# Minibinder design review: ANTAR domain-containing protein

The target is an ANTAR domain-containing protein from Mycobacteriaceae, possibly a single domain of the full protein.

Target sequence: MTGMIDEGMEVAIPDLHLAQDKARLGDLDDAVASAWTAMHDSLSSGRCFWTGIATSVLVEALMQRGSEQDLDEAQTAIDRLASAPTEPGFVLNAITVLRLRTLLA

Starting binder: SNHLSKADIEDFLFFLAYTGKKGIKLSPAVKELVADFVEVVKKSPENQKMAEKIIKEKGISKKDVEKVIKSL

Backbone model:
């Protein structure tokens, strides 16, 4: 992200937005695919905010689709977030993990 | 502790500004995560100072950010 708030930062955010909209419209295969792409990119970035957001969007889409495999995959995504390295004292991903585990239960 | 790096706050602010500018409807889980971030920034004067600095340095629309925060 090098300068312009409107142009330079939107690459990851449009994918997260698209996934949320697709899930809202019931296009669950597209929603899961978009969320998975966003999560994969966020993990490679190492940026804790993006990993938390992307995991939340993916878990919601998987839960809406709701097959046994989807619920297993949602659990795997939450466990991956729980294991992601963070700076000391960064607690927001842990809170997100607890929230998502509660949703999935 | 409620530590946020400069990068975390910057990503958060860009996400909020984009969301507000485009009028994006956030899902329930994303809303709650965003609300948690808002609280961590609000509770810490250091995080608030960094947020104001980033808004100024990066030209982030305070209006668009506030629009999202009000919708939570």
């Amino acid at each position: 992200m090098t300068g312009m708030i409107d142009e330079g930062m939107e690459v990851a955010i449009p994918d997260l937005h698209l996934a949320q909209d697709k899930a809202r419209l019931g296009d669950l295969d597209d929603a899961v695919a978009s969320a998975w792409t966003a999560m994969h990119d966020s993990l490679s970035s190492g940026r804790c905010f993006w990993t938390g957001i992307a995991t939340s969007v993916l878990v919601e889409a998987l839960m809406q689709r709701g097959s046994e495999q989807d619920l297993d995959e949602a659990q795997t995504a939450i466990d991956r977030l729980a294991s992601a390295p963070t700076e000391p004292g960064f607690v927001l991903n842990a809170i997100t993990v607890l929230r998502l585990r509660t949703l999935l239960a | 502790s409620n530590h946020l790096s400069k990068a975390d706050i910057e990503d958060f602010l860009f996400f909020l500004a984009y969301t507000g500018k485009k009028g994006i409807k956030l899902s329930p889980a994303v809303k709650e995560l965003v609300a948690d971030f808002v609280e961590v920034v609000k509770k810490s004067p250091e995080n608030q100072k960094m947020a104001e600095k980033i808004i100024k340095e990066k030209g982030i629309s305070k209006k668009d950010v506030e629009k999202v925060i009000k919708s939570l």

Every structure and binding outcome here comes from prediction, and none has been measured.

## Trial 1: Y18R, P28A and S61A

The model suggests that Y18R, P28A and S61A together leave affinity about where it was. In the binder's first helix, Y18 rests against target E10 and I13, whereas arginine lies against target H17. Binder position 28 only grazes target E60 as either proline or alanine, and loop position 61 makes no lasting contact. These positions look tolerant, although opposing effects could cancel. The starting design remains the running best.

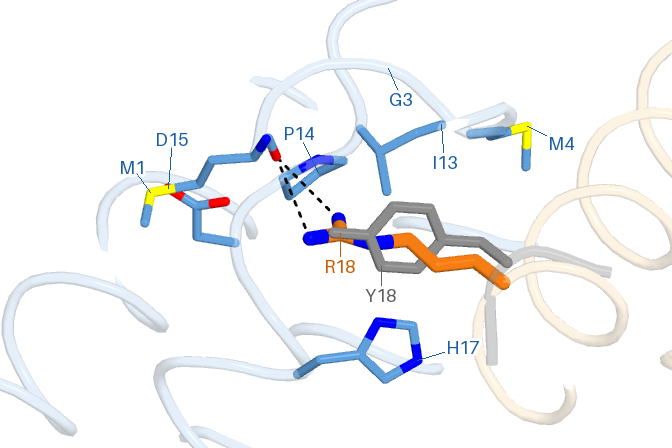
Y18R beside target I13, P14 and H17, with the old side chain gray, the new one orange and target residues blue. In every panel, a dashed line is a polar contact in that particular model; the text follows the consensus of the predictions, so the two can differ.

## Trial 2: D11G, F15W and V40Y

From what the model says, D11G, F15W and V40Y together likely diminish binding severely. Binder D11 normally forms a salt bridge with target R47 and a hydrogen bond with target W50, and glycine can supply neither side-chain interaction. The other edits add bulk where binder F15 meets target I13, F49, W50 and I53, and where binder V40 meets target L92. No reliable complex emerges to show which edit is responsible, and all three are dropped.

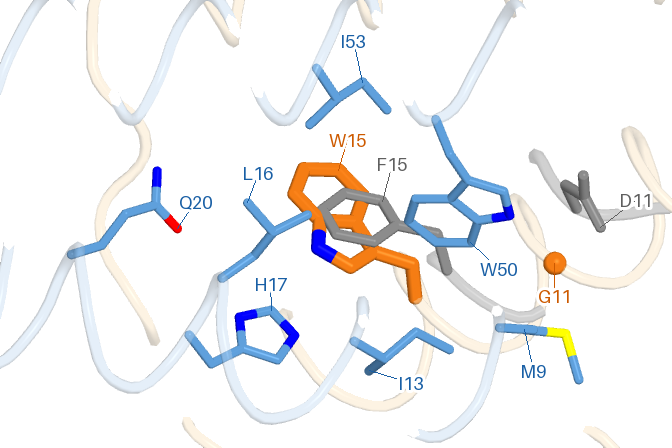
F15W and D11G with target M9, I13, H17, W50 and I53.

## Trial 3: Y18N

In the prediction, Y18N appears to be roughly neutral. The asparagine keeps the tyrosine's contact with target I13, gives up target E10, and touches and hydrogen-bonds to target H17. A small polar side chain seems to serve here about as well as a ring. The running best keeps Y18.

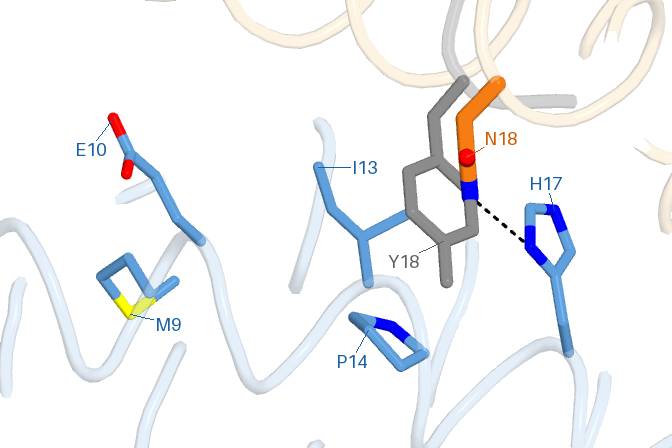
Y18N with target E10, I13, P14 and H17.

## Trial 4: H3R

The H3R form of the binder is predicted to grip the target about as tightly as the running best. H3, in the binder's N-terminal loop, hydrogen-bonds to target E87 and pairs backbone to backbone with target G89. Arginine holds no stable contact, despite the nearby acidic side chain. This loop therefore seems to contribute little, and the edit is not kept.

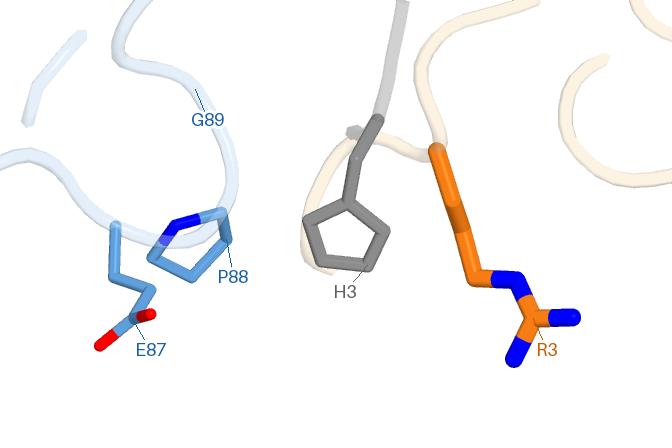
H3R next to target E87, P88 and G89.

## Trial 5: D11M, A17M and L26H

The model suggests that D11M, A17M and L26H together leave affinity far lower than before. The binder cannot be placed on the target with confidence. Beforehand, binder A17 has no regular partner and loop residue L26 only brushes target Q20. Losing the bonds from binder D11 to target R47 and W50 is thus the most evident suspect, but this trial does not isolate it. None of the edits is kept.

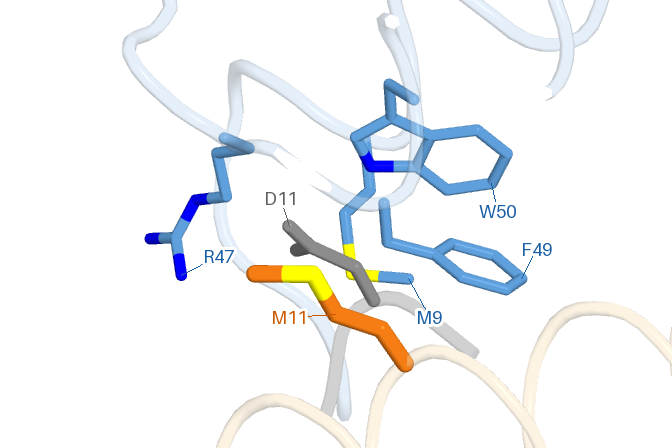
D11M with target M9, R47, F49 and W50.

## Trial 6: F15Y

From what the model says, F15Y likely enhances binding. Tyrosine preserves the first-helix ring's packing against target I13, F49, W50 and I53, and adds contact with target H17 and a hydrogen bond to target Q20. It plausibly suits a hydrophobic patch with a polar rim. The gain comes even though binder E32 loses its salt bridge to target R99. F15Y enters the running best.

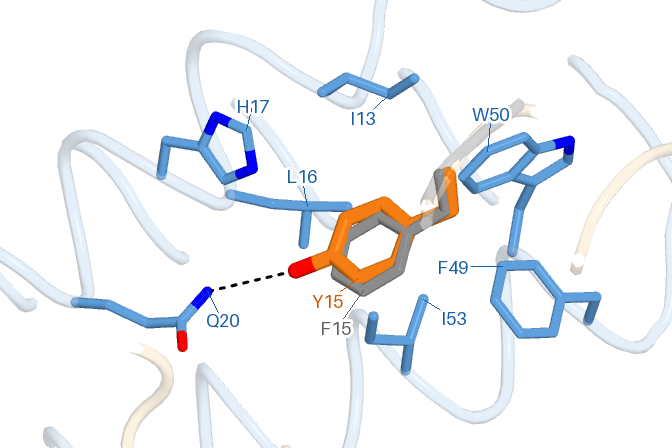
F15Y among target I13, H17, Q20, F49, W50 and I53.

## Trial 7: D36I, F37D and K58V

In the prediction, D36I, F37D and K58V together appear to compromise binding badly. No dependable bound structure results. In the binder's second helix, D36I removes the charge paired with target R99, while F37D puts a carboxylate in place of the ring lying on target F49, F90 and L92. Binder K58, in the third helix, has no persistent target contact. Charge on a hydrophobic patch is a plausible cause, though the effects cannot be separated. The set is discarded.

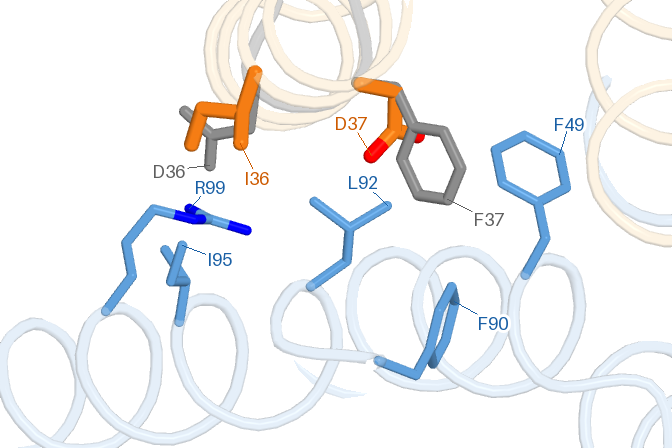
F37D and D36I with target F49, F90, L92, I95 and R99.

## Trial 8: F37K

The F37K form of the binder is predicted to grip the target far less tightly. This edit alone leaves the model without a credible complex. Lysine lacks the flat face that phenylalanine presents to target F49, F90 and L92, and its charge would be costly to bury among them. Binder position 37 appears to need an uncharged ring, and F37 stays.

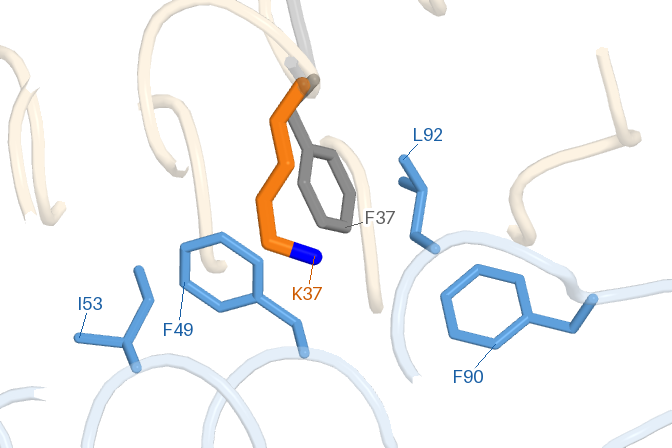
F37K with target F49, I53, F90 and L92.

## Trial 9: K25P

The model suggests that K25P leaves affinity essentially unchanged. In the loop between the binder's first two helices, lysine only skims target Q20 and R24, while proline settles against R24. Neither stiffening the loop nor removing a positive charge near that arginine brings an evident benefit. The running best keeps K25.

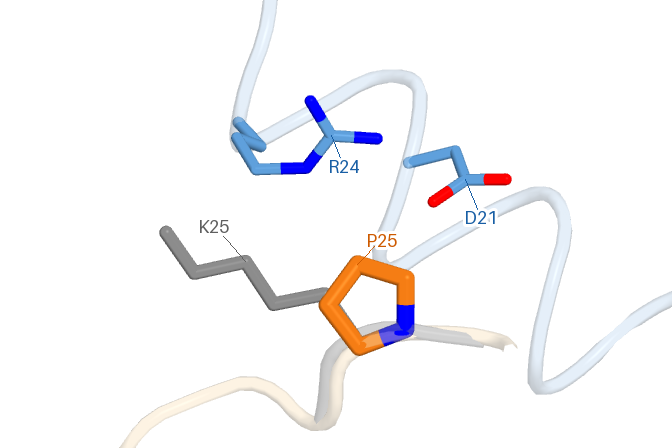
K25P near target D21 and R24.

## Trial 10: V30E

From what the model says, V30E likely diminishes binding by a wide margin. V30, in the binder's second helix, sits against target Q20 and I53. Glutamate keeps both contacts, reaches target V57 and hydrogen-bonds to Q20, but it brings an unpaired charge to two hydrophobic side chains. The cost of stripping water from that charge probably outweighs the new contacts. Elsewhere, binder Y15 loses target H17 and binder H3 loses target G89. The edit is dropped.

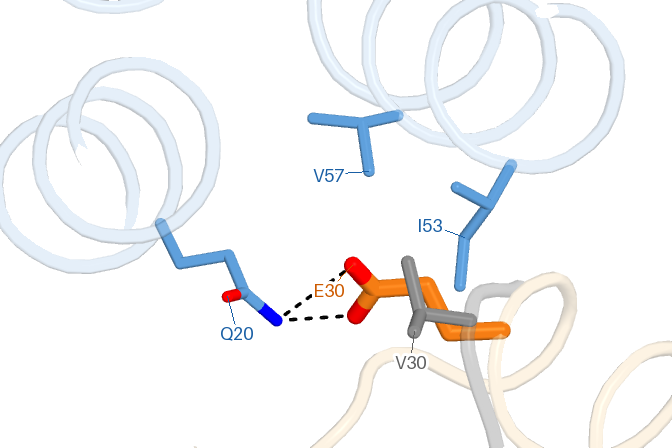
V30E with target Q20, I53 and V57.

## Trial 11: Y15M

In the prediction, Y15M appears to compromise binding heavily. Methionine still touches target F49 and W50, but loses target I13, H17 and I53 and the hydrogen bond to target Q20. Hydrophobicity alone seems insufficient, since a thin, flexible chain covers less of this patch than a ring does. Y15 stays in the running best.

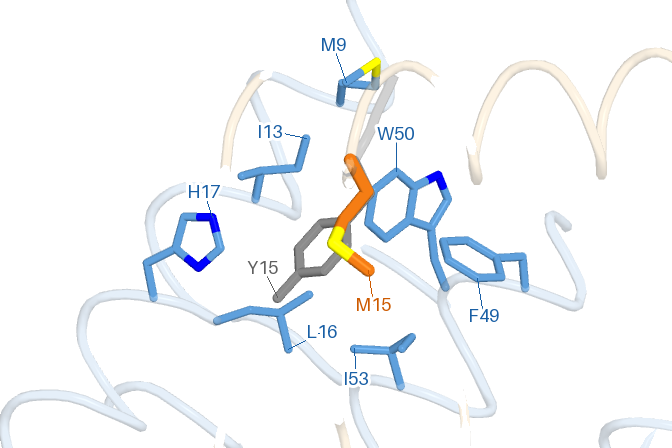
Y15M among target I13, H17, F49, W50 and I53.

## Trial 12: D36N

The D36N form of the binder is expected to grip the target about as tightly as before. Asparagine gives up the salt bridge to target R99 and only lightly touches that residue and target L92 and I95. Binder F37 also loses target F90. However, binder E32 regains its own salt bridge to R99, which may compensate. The charge at position 36 looks dispensable with that neighbor present. The edit is not adopted.

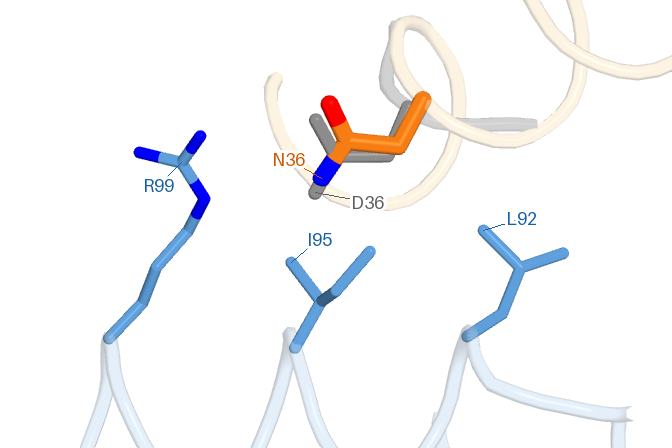
D36N with target L92, I95 and R99.

## Trial 13: A7R, Y15F and F37Y

The model suggests that A7R, Y15F and F37Y together leave affinity higher than before. In the binder's first helix, A7 has no consistent contact, while arginine lies against target R47 despite their like charges. Returning binder position 15 to phenylalanine gives up target I13 and the hydrogen bond to target Q20, but keeps target H17, F49, W50 and I53. Binder Y37 retains target F49 and L92 and loses target F90.

These contacts do not explain the gain, and no single edit can be credited. The hydroxyl at position 15 is evidently not essential in this combination. All three edits pass into the running best.

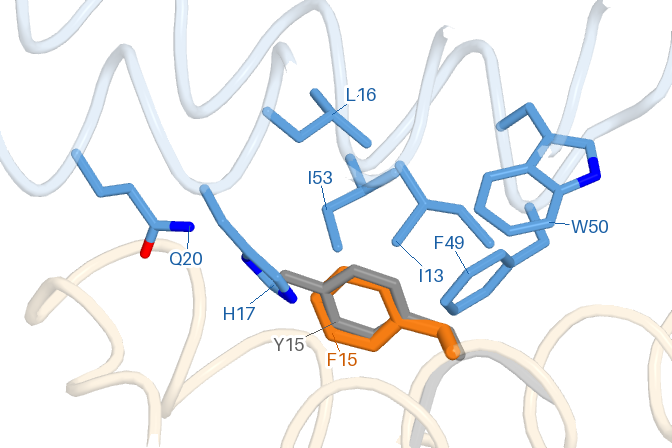
Y15F among target I13, H17, Q20, F49, W50 and I53.

## Trial 14: D11N

From what the model says, D11N likely diminishes binding. Asparagine is nearly the same size as aspartate, stays against target F49 and W50, and adds target M9. It loses both the salt bridge to target R47 and the hydrogen bond to W50. With shape so well preserved, the result points to the carboxylate's polar interactions as important. D11 is retained.

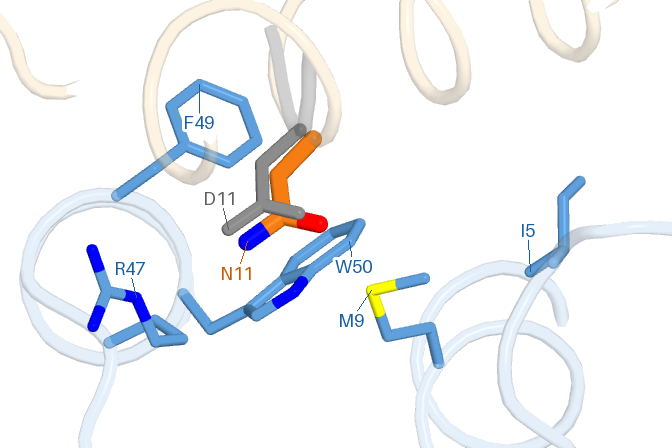
D11N with target M9, R47, F49 and W50.

## Trial 15: D11M

In the prediction, D11M appears to compromise binding drastically. Now made alone, it again yields no trustworthy complex, so it may well have been sufficient for the loss in trial 5. Methionine cannot pair with target R47, and its extra length may crowd the space beside target F49 and W50. The running best is unchanged.

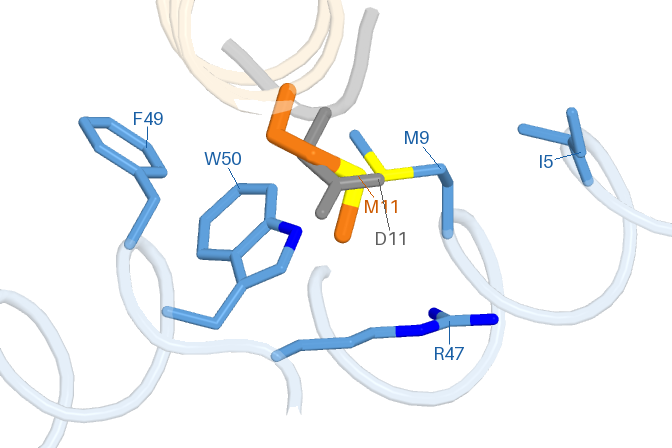
D11M with target I5, M9, R47, F49 and W50.

## Trial 16: L33F

The L33F form of the binder is predicted to grip the target more tightly. Leucine and phenylalanine at this second-helix position touch the same target residues, F49, G52 and I53, so the gain involves no new partner. Glycine has no side chain, and the broader ring may better fill the hollow this leaves on the target helix. L33F joins the running best.

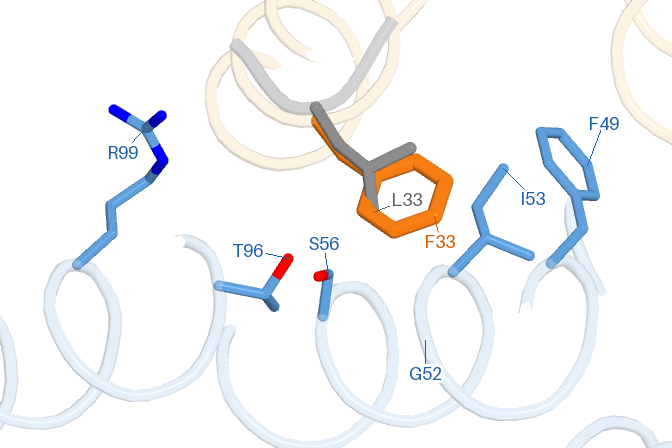
L33F with target F49, G52, I53, S56 and T96.

## Trial 17: Y18E, A29L and F33V

The model suggests that Y18E, A29L and F33V together leave affinity lower than before. Binder Y18 touches target M4, I13 and H17, of which glutamate keeps only I13. Leucine at binder position 29 reaches target L100 and L103 as well as S56 and E60, but loses the backbone hydrogen bond to E60. Valine at binder position 33 leaves target F49, G52 and I53 and makes only glancing contact with target S56 and T96.

Emptying the space that F33 fills would be consistent with trial 16, but any of the edits may contribute. None is carried forward.

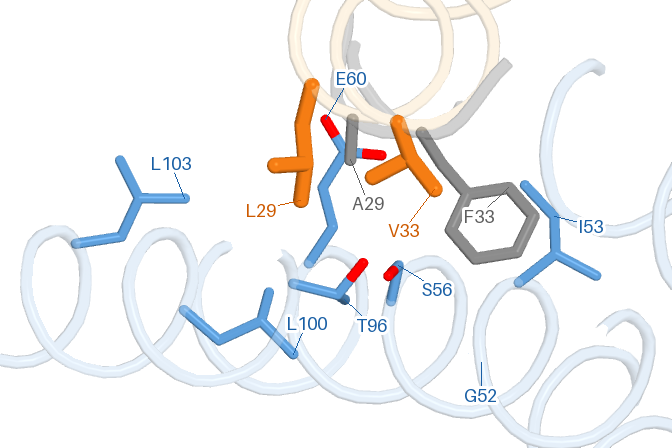
A29L and F33V with target G52, I53, S56, E60, L100 and L103.

## Trial 18: D11E

From what the model says, D11E likely diminishes binding sharply. Glutamate keeps the salt bridge to target R47 and the contact with target F49, and adds target M9. It loses both the packing and the hydrogen bond with target W50, while binder H3 loses its bonds to target E87 and G89. The right charge is apparently not enough: one extra methylene seems to prevent the carboxylate from engaging R47 and W50 together. D11 stays.

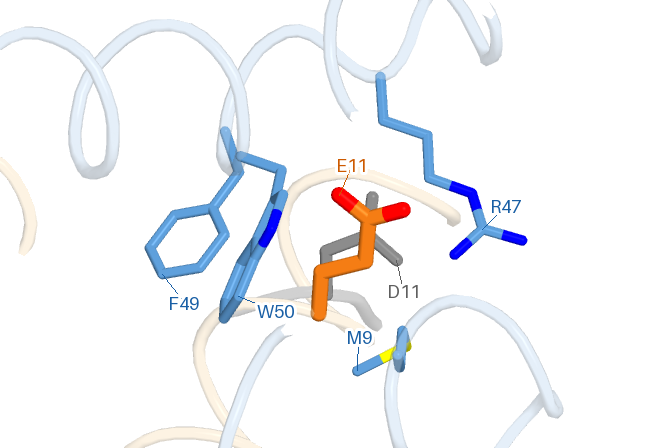
D11E with target M9, R47, F49 and W50.

## Trial 19: F12Y

In the prediction, F12Y appears to be about neutral. Either ring at this first-helix position rests on target F49, and the added hydroxyl finds no target partner. The running best keeps F12.

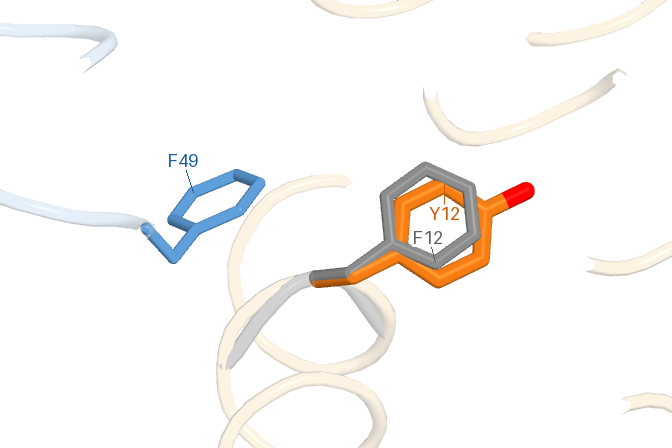
F12Y beside target F49.

## The best design

The overall best is the design from trial 16: SNHLSKRDIEDFLFFLAYTGKKGIKLSPAVKEFVADYVEVVKKSPENQKMAEKIIKEKGISKKDVEKVIKSL

It differs from the start by A7R, L33F and F37Y, with position 15 back at phenylalanine. It is predicted to bind far better than the starting design, and its interface is modelled with confidence. In this complex, binder R7 forms a salt bridge with target E7, which may offset its closeness to target R47.

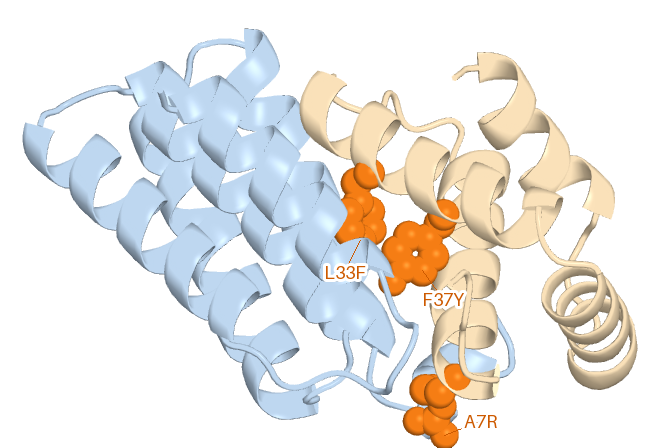
The whole final complex, with the target pale blue, the binder pale orange and the side chains that differ from the start as orange spheres.

## What this target wants

The predictions favor aromatic rings from two binder helices gathered around target F49. Binder position 15 does well with phenylalanine or tyrosine, covering target F49, W50, I53 and their neighbors, and poorly with methionine. Position 33 prefers phenylalanine to leucine over target G52. Position 37 accommodates phenylalanine or tyrosine against target F49 and L92, and position 12 takes either ring.

The most exacting polar position tested is binder D11. Aspartate appears to have both the charge and the length to engage target R47 and W50, and asparagine, glutamate and methionine all lower predicted binding.

The predictions also favor keeping charge off the hydrophobic surface. Avoid lysine at binder position 37, and keep valine over glutamate at position 30, even though glutamate makes more contacts. Binder positions 3, 18, 25 and 36 each accept a single edit with little predicted effect, so they look like places with room for variation. Binder R7 is worth retaining as part of a favorable combination, although its own contribution is untested.